The target is an acylphosphatase from Acidobacteriota: MITAKRYFVQGRVQGVGFRFFVEDVASGLGLKGFVRNLSDGRVEVYAVGEESVLDRLRDQLQVGPRSSRVEQVVEMAAEVVHSKTFCIERSL

The starting antibody Fv, numbered sequentially along each chain (H: for heavy, L: for light, no prefix for target residues), is: VH: QVQLVQSGAEVKKPGSSVKVSCKASGGTSTKYFISWVRQAPGQGLEYLGYIVMGNGNARYNQKFKGRVTITADKSTSTAYMELSSLRSEDTAVYYCARDPQYYSLDYKLAYWGQGTMVTVSS VL: DVVMTQSPLSLPVTLGQPASISCRSSQSLVEGLAPQLLYWFQQRPGQSPRRLIYKVSNRDSGVPDRFSGSGSGTDFTLKISRVEAEDVGVYYCMQGTHYPYTFGQGTKLEIK

Modelled complex:
């Protein structure tokens, strides 16, 4: 069953290649959606796919790229918005 | 290369608890998961849960809800598994295992510790 | 929980002959385009398990090419093209798709 999730990643997660890391992981998993920086220092991830695949993405967000320090990943249910790709979106 | 060294064998009475340690060394990454798996004598393998070493977030097999606690000490690269309210059926070899590298899609159970025998008897 | 069923449970094999172990899952491991997380482990007598195969068909480093994995969906197979004495042990499949991760009951390979 296709569903959507929104993740908010807290820690030292901006300016460390986090968005490229997420784009790489999500593309490899066949997920659709986006990743972007937020002005409060968090990274936001919106992803659409099978729940078990989203679960795999969530595990990768707990790790992050080499230079990052992930302290918390907050997961929220979200409305499905279909797209063809997973991309990096404009920072908010 | 990557090595996982576990604490020594334990003999416990029913109703008590046990805490097994797993020290990781030899890798180039400090970002990885440690999984815990057990094997009762003459039986197969059973997954208990995992911990993210970088932030201490853990996830458990619901079969063990309330009895298993998985923790980590990042400064010593050591994970711990504590099982409480021990029963004779908890007699098993307890293994830790880790993934090979950060963000790898093949991250499950690549390297294993030597195992820790926990015997629960009255 | 997903049940993983192995067949056979006991596998006596003559040295140099092929061996085949089946693993069947109670739920499909197919999830769109994502890789299927089906693993094979070998446990030699008195030792810890060793991962042989990940993602259905990928051999771990140091695993001889006589080991191969295949399958999709609910049906998976581990094959040994020519059994050697060092292959004695118990073989387990595991699925990593549906949490909690679950193992098959094991297949004991023996030299007859």
């Amino acid at each position: 069953m296709i569903t959507a999730k929104r993740y908010f990643v807290q820690g030292r997660v901006q300016g460390v290649g986090f968005r490229f890391f997420v784009e790489d992981v999500a593309s490899g998993l066949g997920l659709k959606g986006f990743v972007r920086n937020l002005s409060d220092g968090r990274v936001e991830v919106y992803a659409v796919g099978e729940e078990s695949v989203l679960d795999r993405l969530r595990d990768q967000l707990q790790v992050g790229p080499r230079s990052s320090r992930v302290e918390q990943v907050v997961e929220m249910a979200a409305e499905v918005v279909h797209s063809k790709t997973f991309c990096i979106e404009r920072s908010l | 290369q990557v090595q996982l060294v576990q604490s020594g064998a334990e003999v416990k009475k029913p109703g008590s608890s046990v805490k097994v340690s797993c020290k990781a060394s030899g890798g180039t990454s400090t970002k990885y998961f440690i999984s815990w798996v057990r094997q009762a004598p003459g039986q197969g393998l059973e997954y208990l849960g995992y911990i993210v070493m970088g932030n201490g977030n853990a996830r458990y097999n619901q079969k063990f809800k309330g009895r298993v606690t998985i923790t980590a000490d990042k400064s010593t690269s050591t994970a711990y598994m504590e099982l409480s309210s021990l029963r004779s059926e908890d007699t098993a070899v307890y293994y830790c295992a880790r993934d090979p590298q950060y963000y790898s899609l093949d991250y499950k159970l690549a390297y294993w510790g030597q195992g820790t025998m926990v015997t629960v008897s009255s | 929980d997903v049940v993983m069923t192995q067949s056979p449970l006991s596998l006596p094999v003559t040295l140099g002959q092929p061996a085949s172990i089946s693993c069947r899952s109670s739920q499909s491991l197919v999830e769109g385009l994502a890789p299927q997380l089906l693993y094979w482990f070998q446990q030699r007598p008195g030792q810890s398990p060793r991962r042989l195969i990940y993602k259905v068909s990928n051999r771990d480093s140091g695993v001889p090419d006589r080991f191969s994995g295949s399958g999709s969906g609910t049906d998976f197979t581990l094959k040994i093209s020519r059994v050697e004495a060092e292959d004695v042990g118990v073989y387990y499949c595991m699925q990593g798709t549906h949490y909690p991760y679950t193992f098959g009951q094991g297949t004991k390979l023996e030299i007859k």

Every structure and binding outcome here is a computational prediction, not a measurement.

## Trial 1: H:Y50->R and L:A34->W

Can you order H:Y50->R with L:A34->W without worrying about losing binding? No, predicted binding drops sharply, and the starting design remains the parent sequence.

H:Y50 in CDR-H2 hydrogen bonds to the target's R58 and D59, while L:A34 in CDR-L1 nestles against L29 and V53. The mutant cannot be placed reliably on the target. Arginine may be repelled by R58, and tryptophan may be too bulky, but their effects cannot be separated.

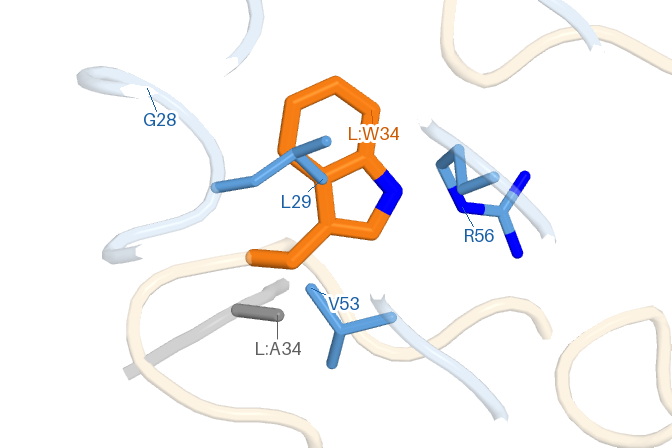
L:A34->W beside G28, L29, V53 and R56, with the old side chain gray, the new one orange and target residues blue. Each close-up shows one of several predicted models, with close polar atoms joined by dashes; the discussion ignores those that don't recur across predictions.

## Trial 2: H:F33->S and L:L37->V

Is H:F33->S with L:L37->V an improvement over the parent sequence? No, it is a predicted step backward, and both are dropped.

The ring of H:F33 in CDR-H1 rests on D59 and V63, whereas serine makes no lasting contact. L:L37 lies against R56, which the shorter valine only grazes. H:D106 gains a salt bridge to R56, and H:Y102 stops packing against R66. Shrinking these side chains probably gives up too much buried surface.

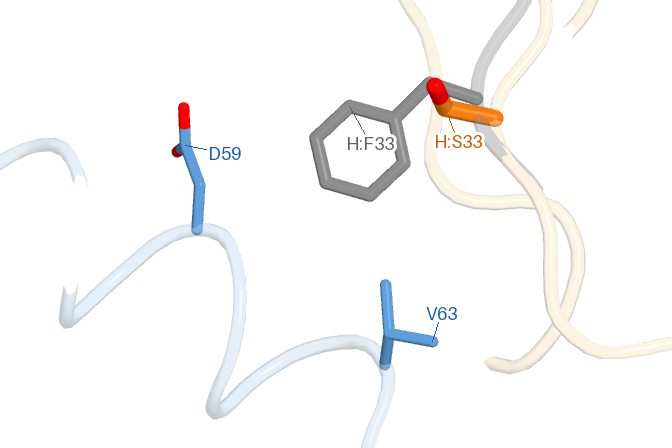
H:F33->S beside the target's D59 and V63.

## Trial 3: H:N57->D

Does H:N57->D leave the target bound more firmly? No, the prediction is much less firmly, so asparagine stays.

H:N57 in CDR-H2 hydrogen bonds to Q62. Aspartate has nearly the same shape, but it is negatively charged and its side chain cannot donate a hydrogen bond. Either difference could matter, though there is no dependable model of this complex to inspect.

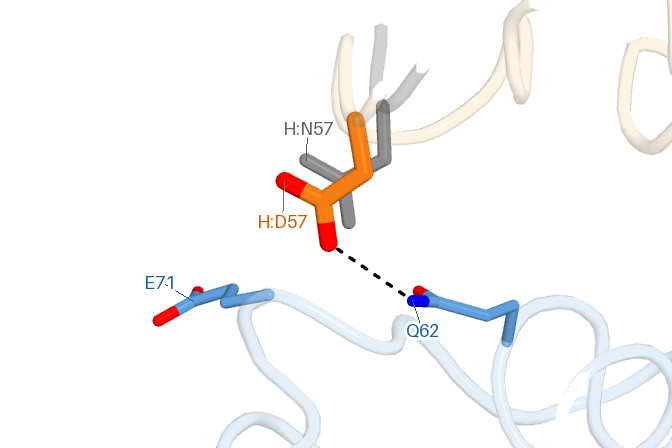
H:N57->D beside the target's Q62 and E71.

## Trial 4: H:F33->D

If you tried H:F33->D, what would you anticipate? The computed answer is a steep decline, and the mutation is discarded.

An acid replaces the ring that covers D59 and V63, and no convincing binding arrangement emerges. Lost packing, plus repulsion from D59, is a plausible cause. Both variants that remove this phenylalanine fare poorly, which suggests that the site prefers a sizeable nonpolar side chain.

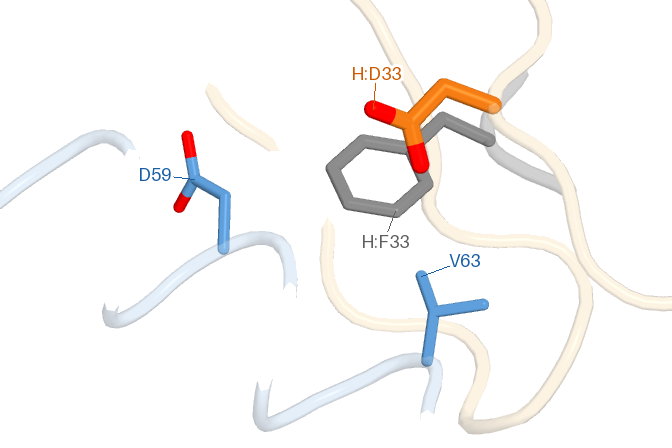
H:F33->D beside the target's D59 and V63.

## Trial 5: H:N55->F

Good or bad for binding: H:N55->F? Neither, by prediction, so the parent sequence stands.

H:N55 in CDR-H2 hydrogen bonds to Q62 and the backbone of V70. Phenylalanine instead spreads across Q62 and the strand residues V70, E71 and Q72. Elsewhere, H:K31 gains a hydrogen bond to the P65 backbone, H:Y50 settles against D59 and H:L105 meets G28. The added contacts seem to roughly repay the lost hydrogen bonds.

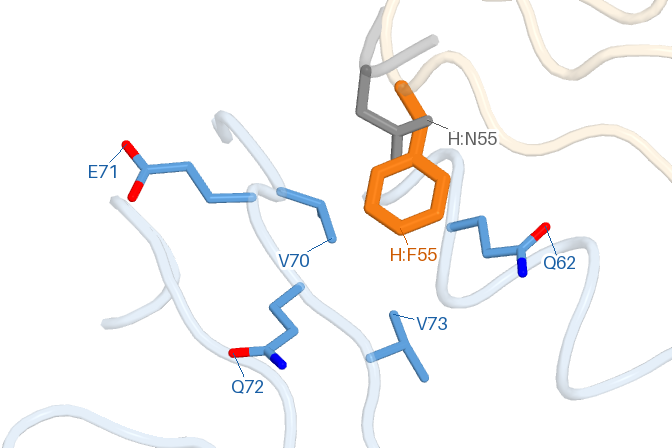
H:N55->F beside the target's Q62, V70, E71 and Q72.

## Trial 6: H:Y107->W

Can you order H:Y107->W without fear of losing binding? Yes, binding is expected to hold steady, though the mutation is not carried forward.

Neither tyrosine nor tryptophan keeps up a contact with the target from this CDR-H3 position. The larger ring apparently fits but finds nothing new to grip.

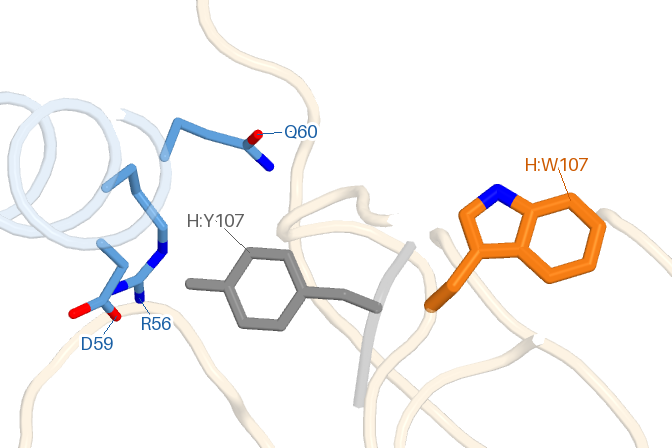
H:Y107->W with the target's R56, D59 and Q60.

## Trial 7: H:Y50->S and L:A34->I

Does H:Y50->S with L:A34->I improve on the parent sequence? No, it is a large step backward in modelled binding, and neither is kept.

Serine is probably too short to reproduce the tyrosine's hydrogen bonds to R58 and D59, and branched isoleucine may crowd the spot where alanine meets L29 and V53. The complex is too uncertain to confirm either idea, and either mutation could be responsible.

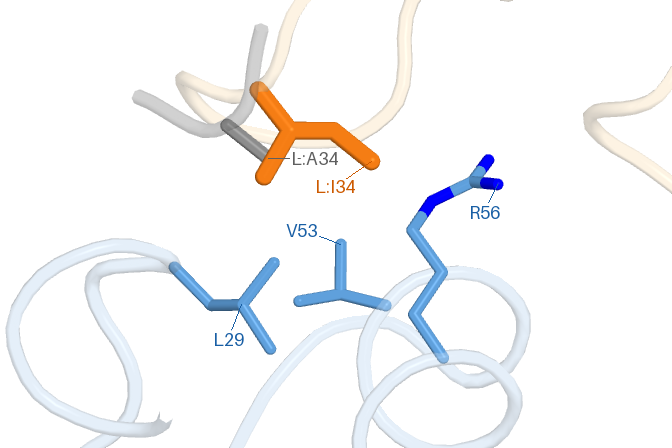
L:A34->I beside the target's L29, V53 and R56.

## Trial 8: H:Y103->S

Is the target held more firmly after H:Y103->S? No, about as firmly in the prediction, and tyrosine stays.

H:Y103 in CDR-H3 leans on F21 and V25, and its backbone hydrogen bonds to Q60. Serine merely brushes Q60 and V63. The contacts do not explain why losing so much costs so little, a reminder that a prominent contact need not be essential.

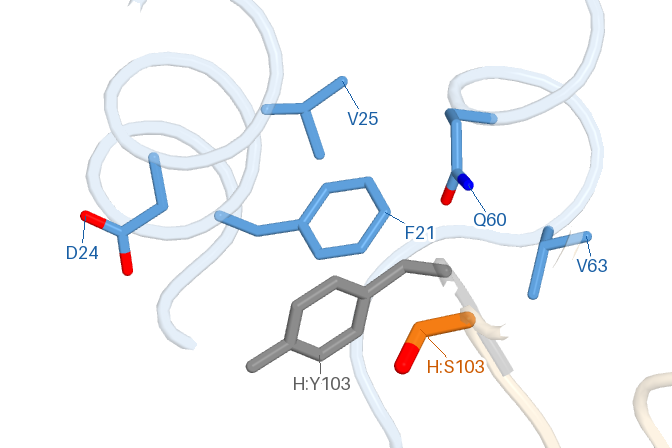
H:Y103->S with the target's F21, V25, Q60 and V63.

## Trial 9: L:L33->I

What would you expect from L:L33->I? Predicted binding improves, and this variant becomes the parent sequence.

Leucine at this CDR-L1 position has no persistent contact, while isoleucine sits against G30, in a loop just past a target helix. H:Y102 meanwhile loses its packing against R66. Isoleucine branches closer to the backbone, which may suit a close approach to glycine, a residue with no side chain in the way.

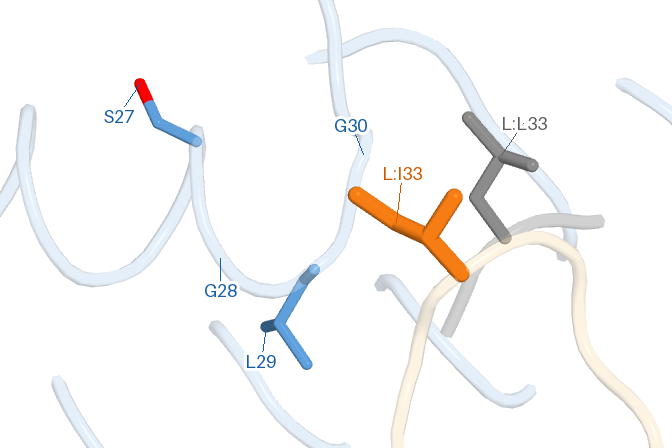
L:L33->I beside the target's S27, G28, L29 and G30.

## Trial 10: H:N55->T

Is H:N55->T good or bad for binding? Good, according to the prediction, and it joins L:L33->I in the parent sequence.

Threonine gives up the asparagine's hydrogen bond to the V70 backbone and its contact with E71. It still hydrogen bonds to Q62 and now packs against Q62 and V70, while H:Y50 gains packing against D59. Having both a hydroxyl and a methyl group may be its advantage over phenylalanine, which adds packing but sacrifices the Q62 bond.

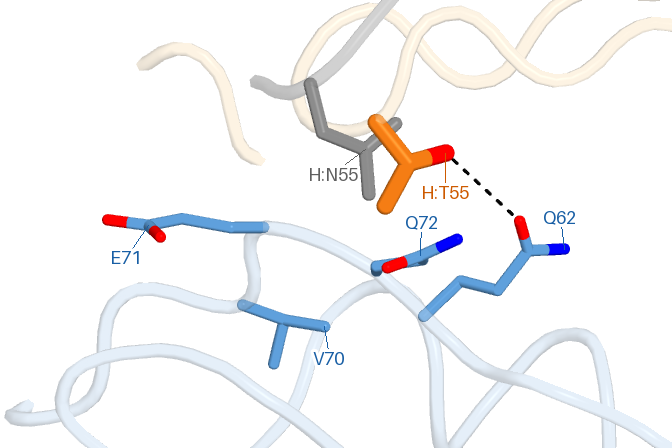
H:N55->T beside the target's Q62, V70, E71 and Q72.

## Trial 11: L:E31->P

Is L:E31->P safe to order if you want to preserve binding? No, binding is predicted to drop, so it is set aside.

L:E31 in CDR-L1 forms a salt bridge with R56, hydrogen bonds to S52 and touches V53, although it sits near the similarly charged E50. Proline keeps only the V53 contact. D59 also loses its salt bridge with H:K108 and its packing with H:Y50. These losses apparently outweigh any relief from repulsion.

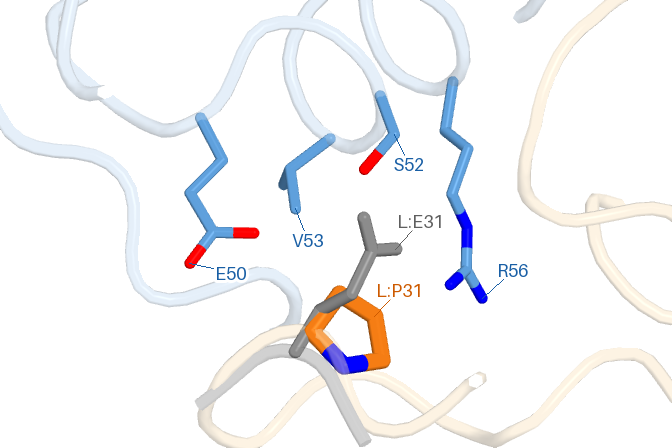
L:E31->P beside the target's E50, S52, V53 and R56.

## Trial 12: L:E31->Q

Is the L:E31->Q variant an improvement over the parent sequence? No, computed binding slips, and it is not kept.

Glutamine preserves the S52 and V53 contacts and removes the charge near E50. However, the salt bridge with R56 becomes a hydrogen bond, and the bridge between H:K108 and D59 again disappears. Weaker charge pairing is a reasonable explanation for both this result and the proline one.

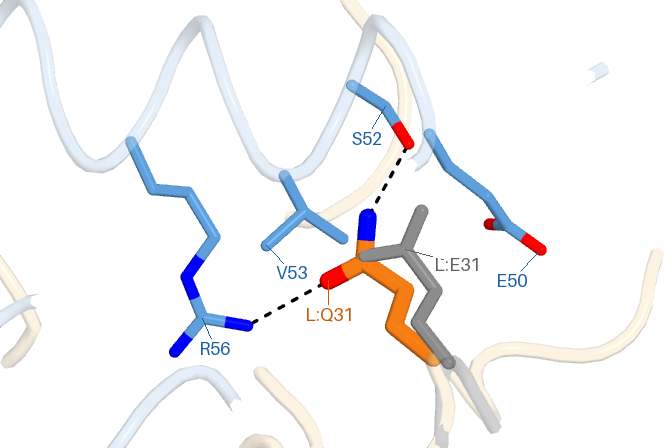
L:E31->Q beside the target's E50, S52, V53 and R56.

## Trial 13: H:Y50->T and H:G54->A

What outcome would you anticipate from H:Y50->T with H:G54->A? A large decline is predicted, and the parent sequence is unchanged.

H:Y50 both hydrogen bonds to D59 and presses against it, whereas threonine has no stable contact. Alanine at H:54 only skims Q62 and V70, much as glycine skims V70. Losing tyrosine looks the likelier cause, although replacing glycine could also strain CDR-H2.

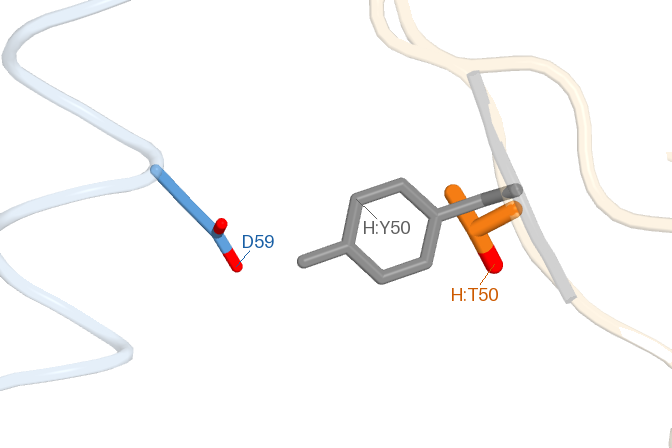
H:Y50->T beside the target's D59.

## Trial 14: L:Y101->F

Good or bad for binding: L:Y101->F? Neither, as modelled, so tyrosine is retained.

L:Y101 in CDR-L3 makes only glancing contact with D59, and removing its hydroxyl leaves no consistent contact. That hydroxyl probably contributes little at the fringe of the interface.

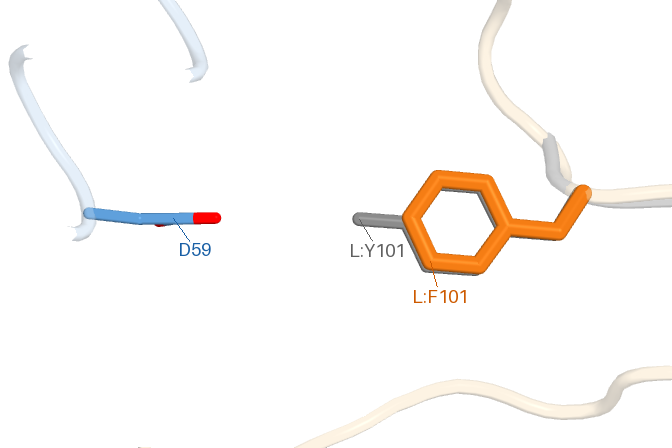
L:Y101->F with the target's D59.

## Trial 15: H:D106->Y and L:L37->F

Can you order H:D106->Y with L:L37->F and count on keeping binding? No, predicted binding falls heavily, and both are rejected.

H:D106 in CDR-H3 forms a salt bridge with R56, while tyrosine finds no lasting partner. Phenylalanine at L:37 lies against R56 as leucine does. R56 trades a hydrogen bond to the L:P35 backbone for one to the L:G96 backbone, and H:K108 loses its bridge to D59. The broken charge pairs are the likely cost, though neither mutation is tested alone.

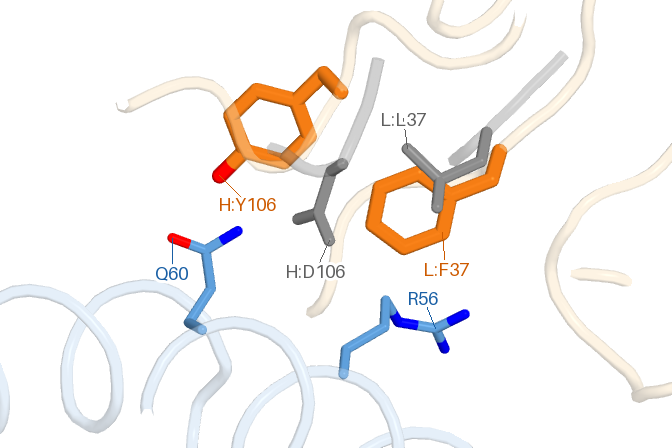
L:L37->F and H:D106->Y beside the target's R56 and Q60.

## Trial 16: H:L105->G and L:E31->L

Is H:L105->G with L:E31->L an improvement over the parent sequence? Yes, predicted binding improves, and both are carried forward.

In CDR-H3, glycine gives up the packing of H:L105 against Q60 and V63, retaining just a faint touch on Q60. Leucine at L:31 loses the glutamate's bonds to S52 and R56 but packs against E50 and V53 without charge repulsion. Unlike the proline and glutamine variants, this one keeps the bridge from H:K108 to D59. Leucine may simply fit better, or glycine may let CDR-H3 relax, so neither gets sole credit.

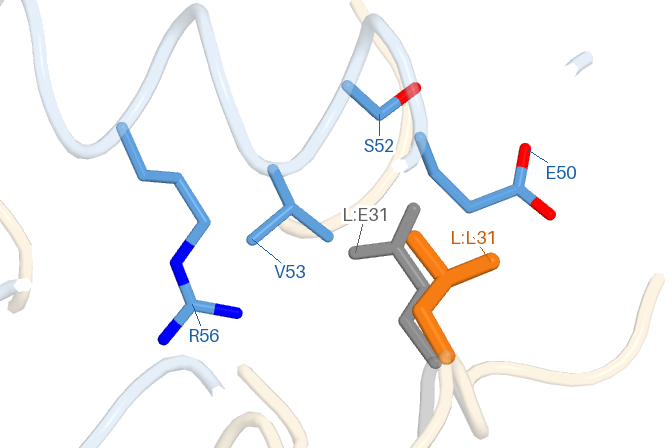
L:E31->L beside the target's E50, S52, V53 and R56.

## What this target wants from a binder

The best design combines L:L33->I, H:N55->T, H:L105->G and L:E31->L, and is predicted to bind far better than the starting antibody, with a confidently modelled interface.

Its sequence is: VH: QVQLVQSGAEVKKPGSSVKVSCKASGGTSTKYFISWVRQAPGQGLEYLGYIVMGTGNARYNQKFKGRVTITADKSTSTAYMELSSLRSEDTAVYYCARDPQYYSGDYKLAYWGQGTMVTVSS VL: DVVMTQSPLSLPVTLGQPASISCRSSQSLVLGIAPQLLYWFQQRPGQSPRRLIYKVSNRDSGVPDRFSGSGSGTDFTLKISRVEAEDVGVYYCMQGTHYPYTFGQGTKLEIK

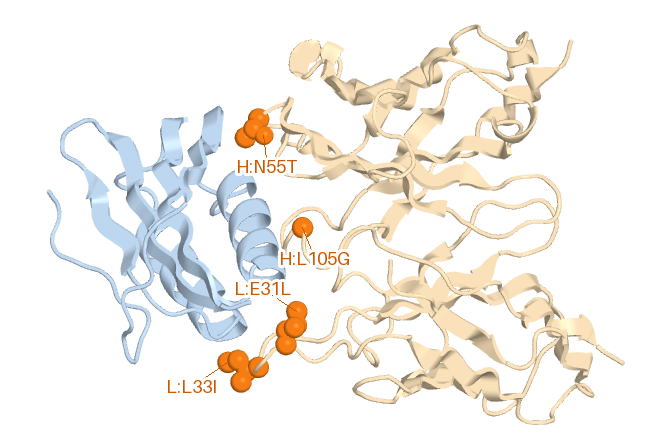
The final complex, with the target pale blue, the binder pale orange and side chains that differ from the start as orange spheres.

The predictions favor aromatic packing and complementary charges along the target helix that carries D55, R56, D59, Q62 and V63. H:F33 covers D59 and V63, and H:Y50 hydrogen bonds to D59. Salt bridges join H:R59 to D55, H:D106 to R56 and H:K108 to D59, with L:L37 and the L:P35 backbone also holding R56. Around Q62, the neutral hydrogen bonding side chains of H:T55 and H:N57 are favored. H:K31, never varied here, bonds to the backbone at the helix end and in the following loop.

On the light chain, the favored design sets modest aliphatic side chains, L:L31, L:I33 and L:A34, against the patch formed by L29, G30, E50 and V53. The substitutions tried at H:Y103, H:Y107 and L:Y101 make little predicted difference.

The predictions argue against aspartate at H:33 or H:57, and against proline or glutamine at L:31. They also suggest leaving H:Y50, H:D106, L:A34 and L:L37 alone, although that evidence comes only from paired mutations.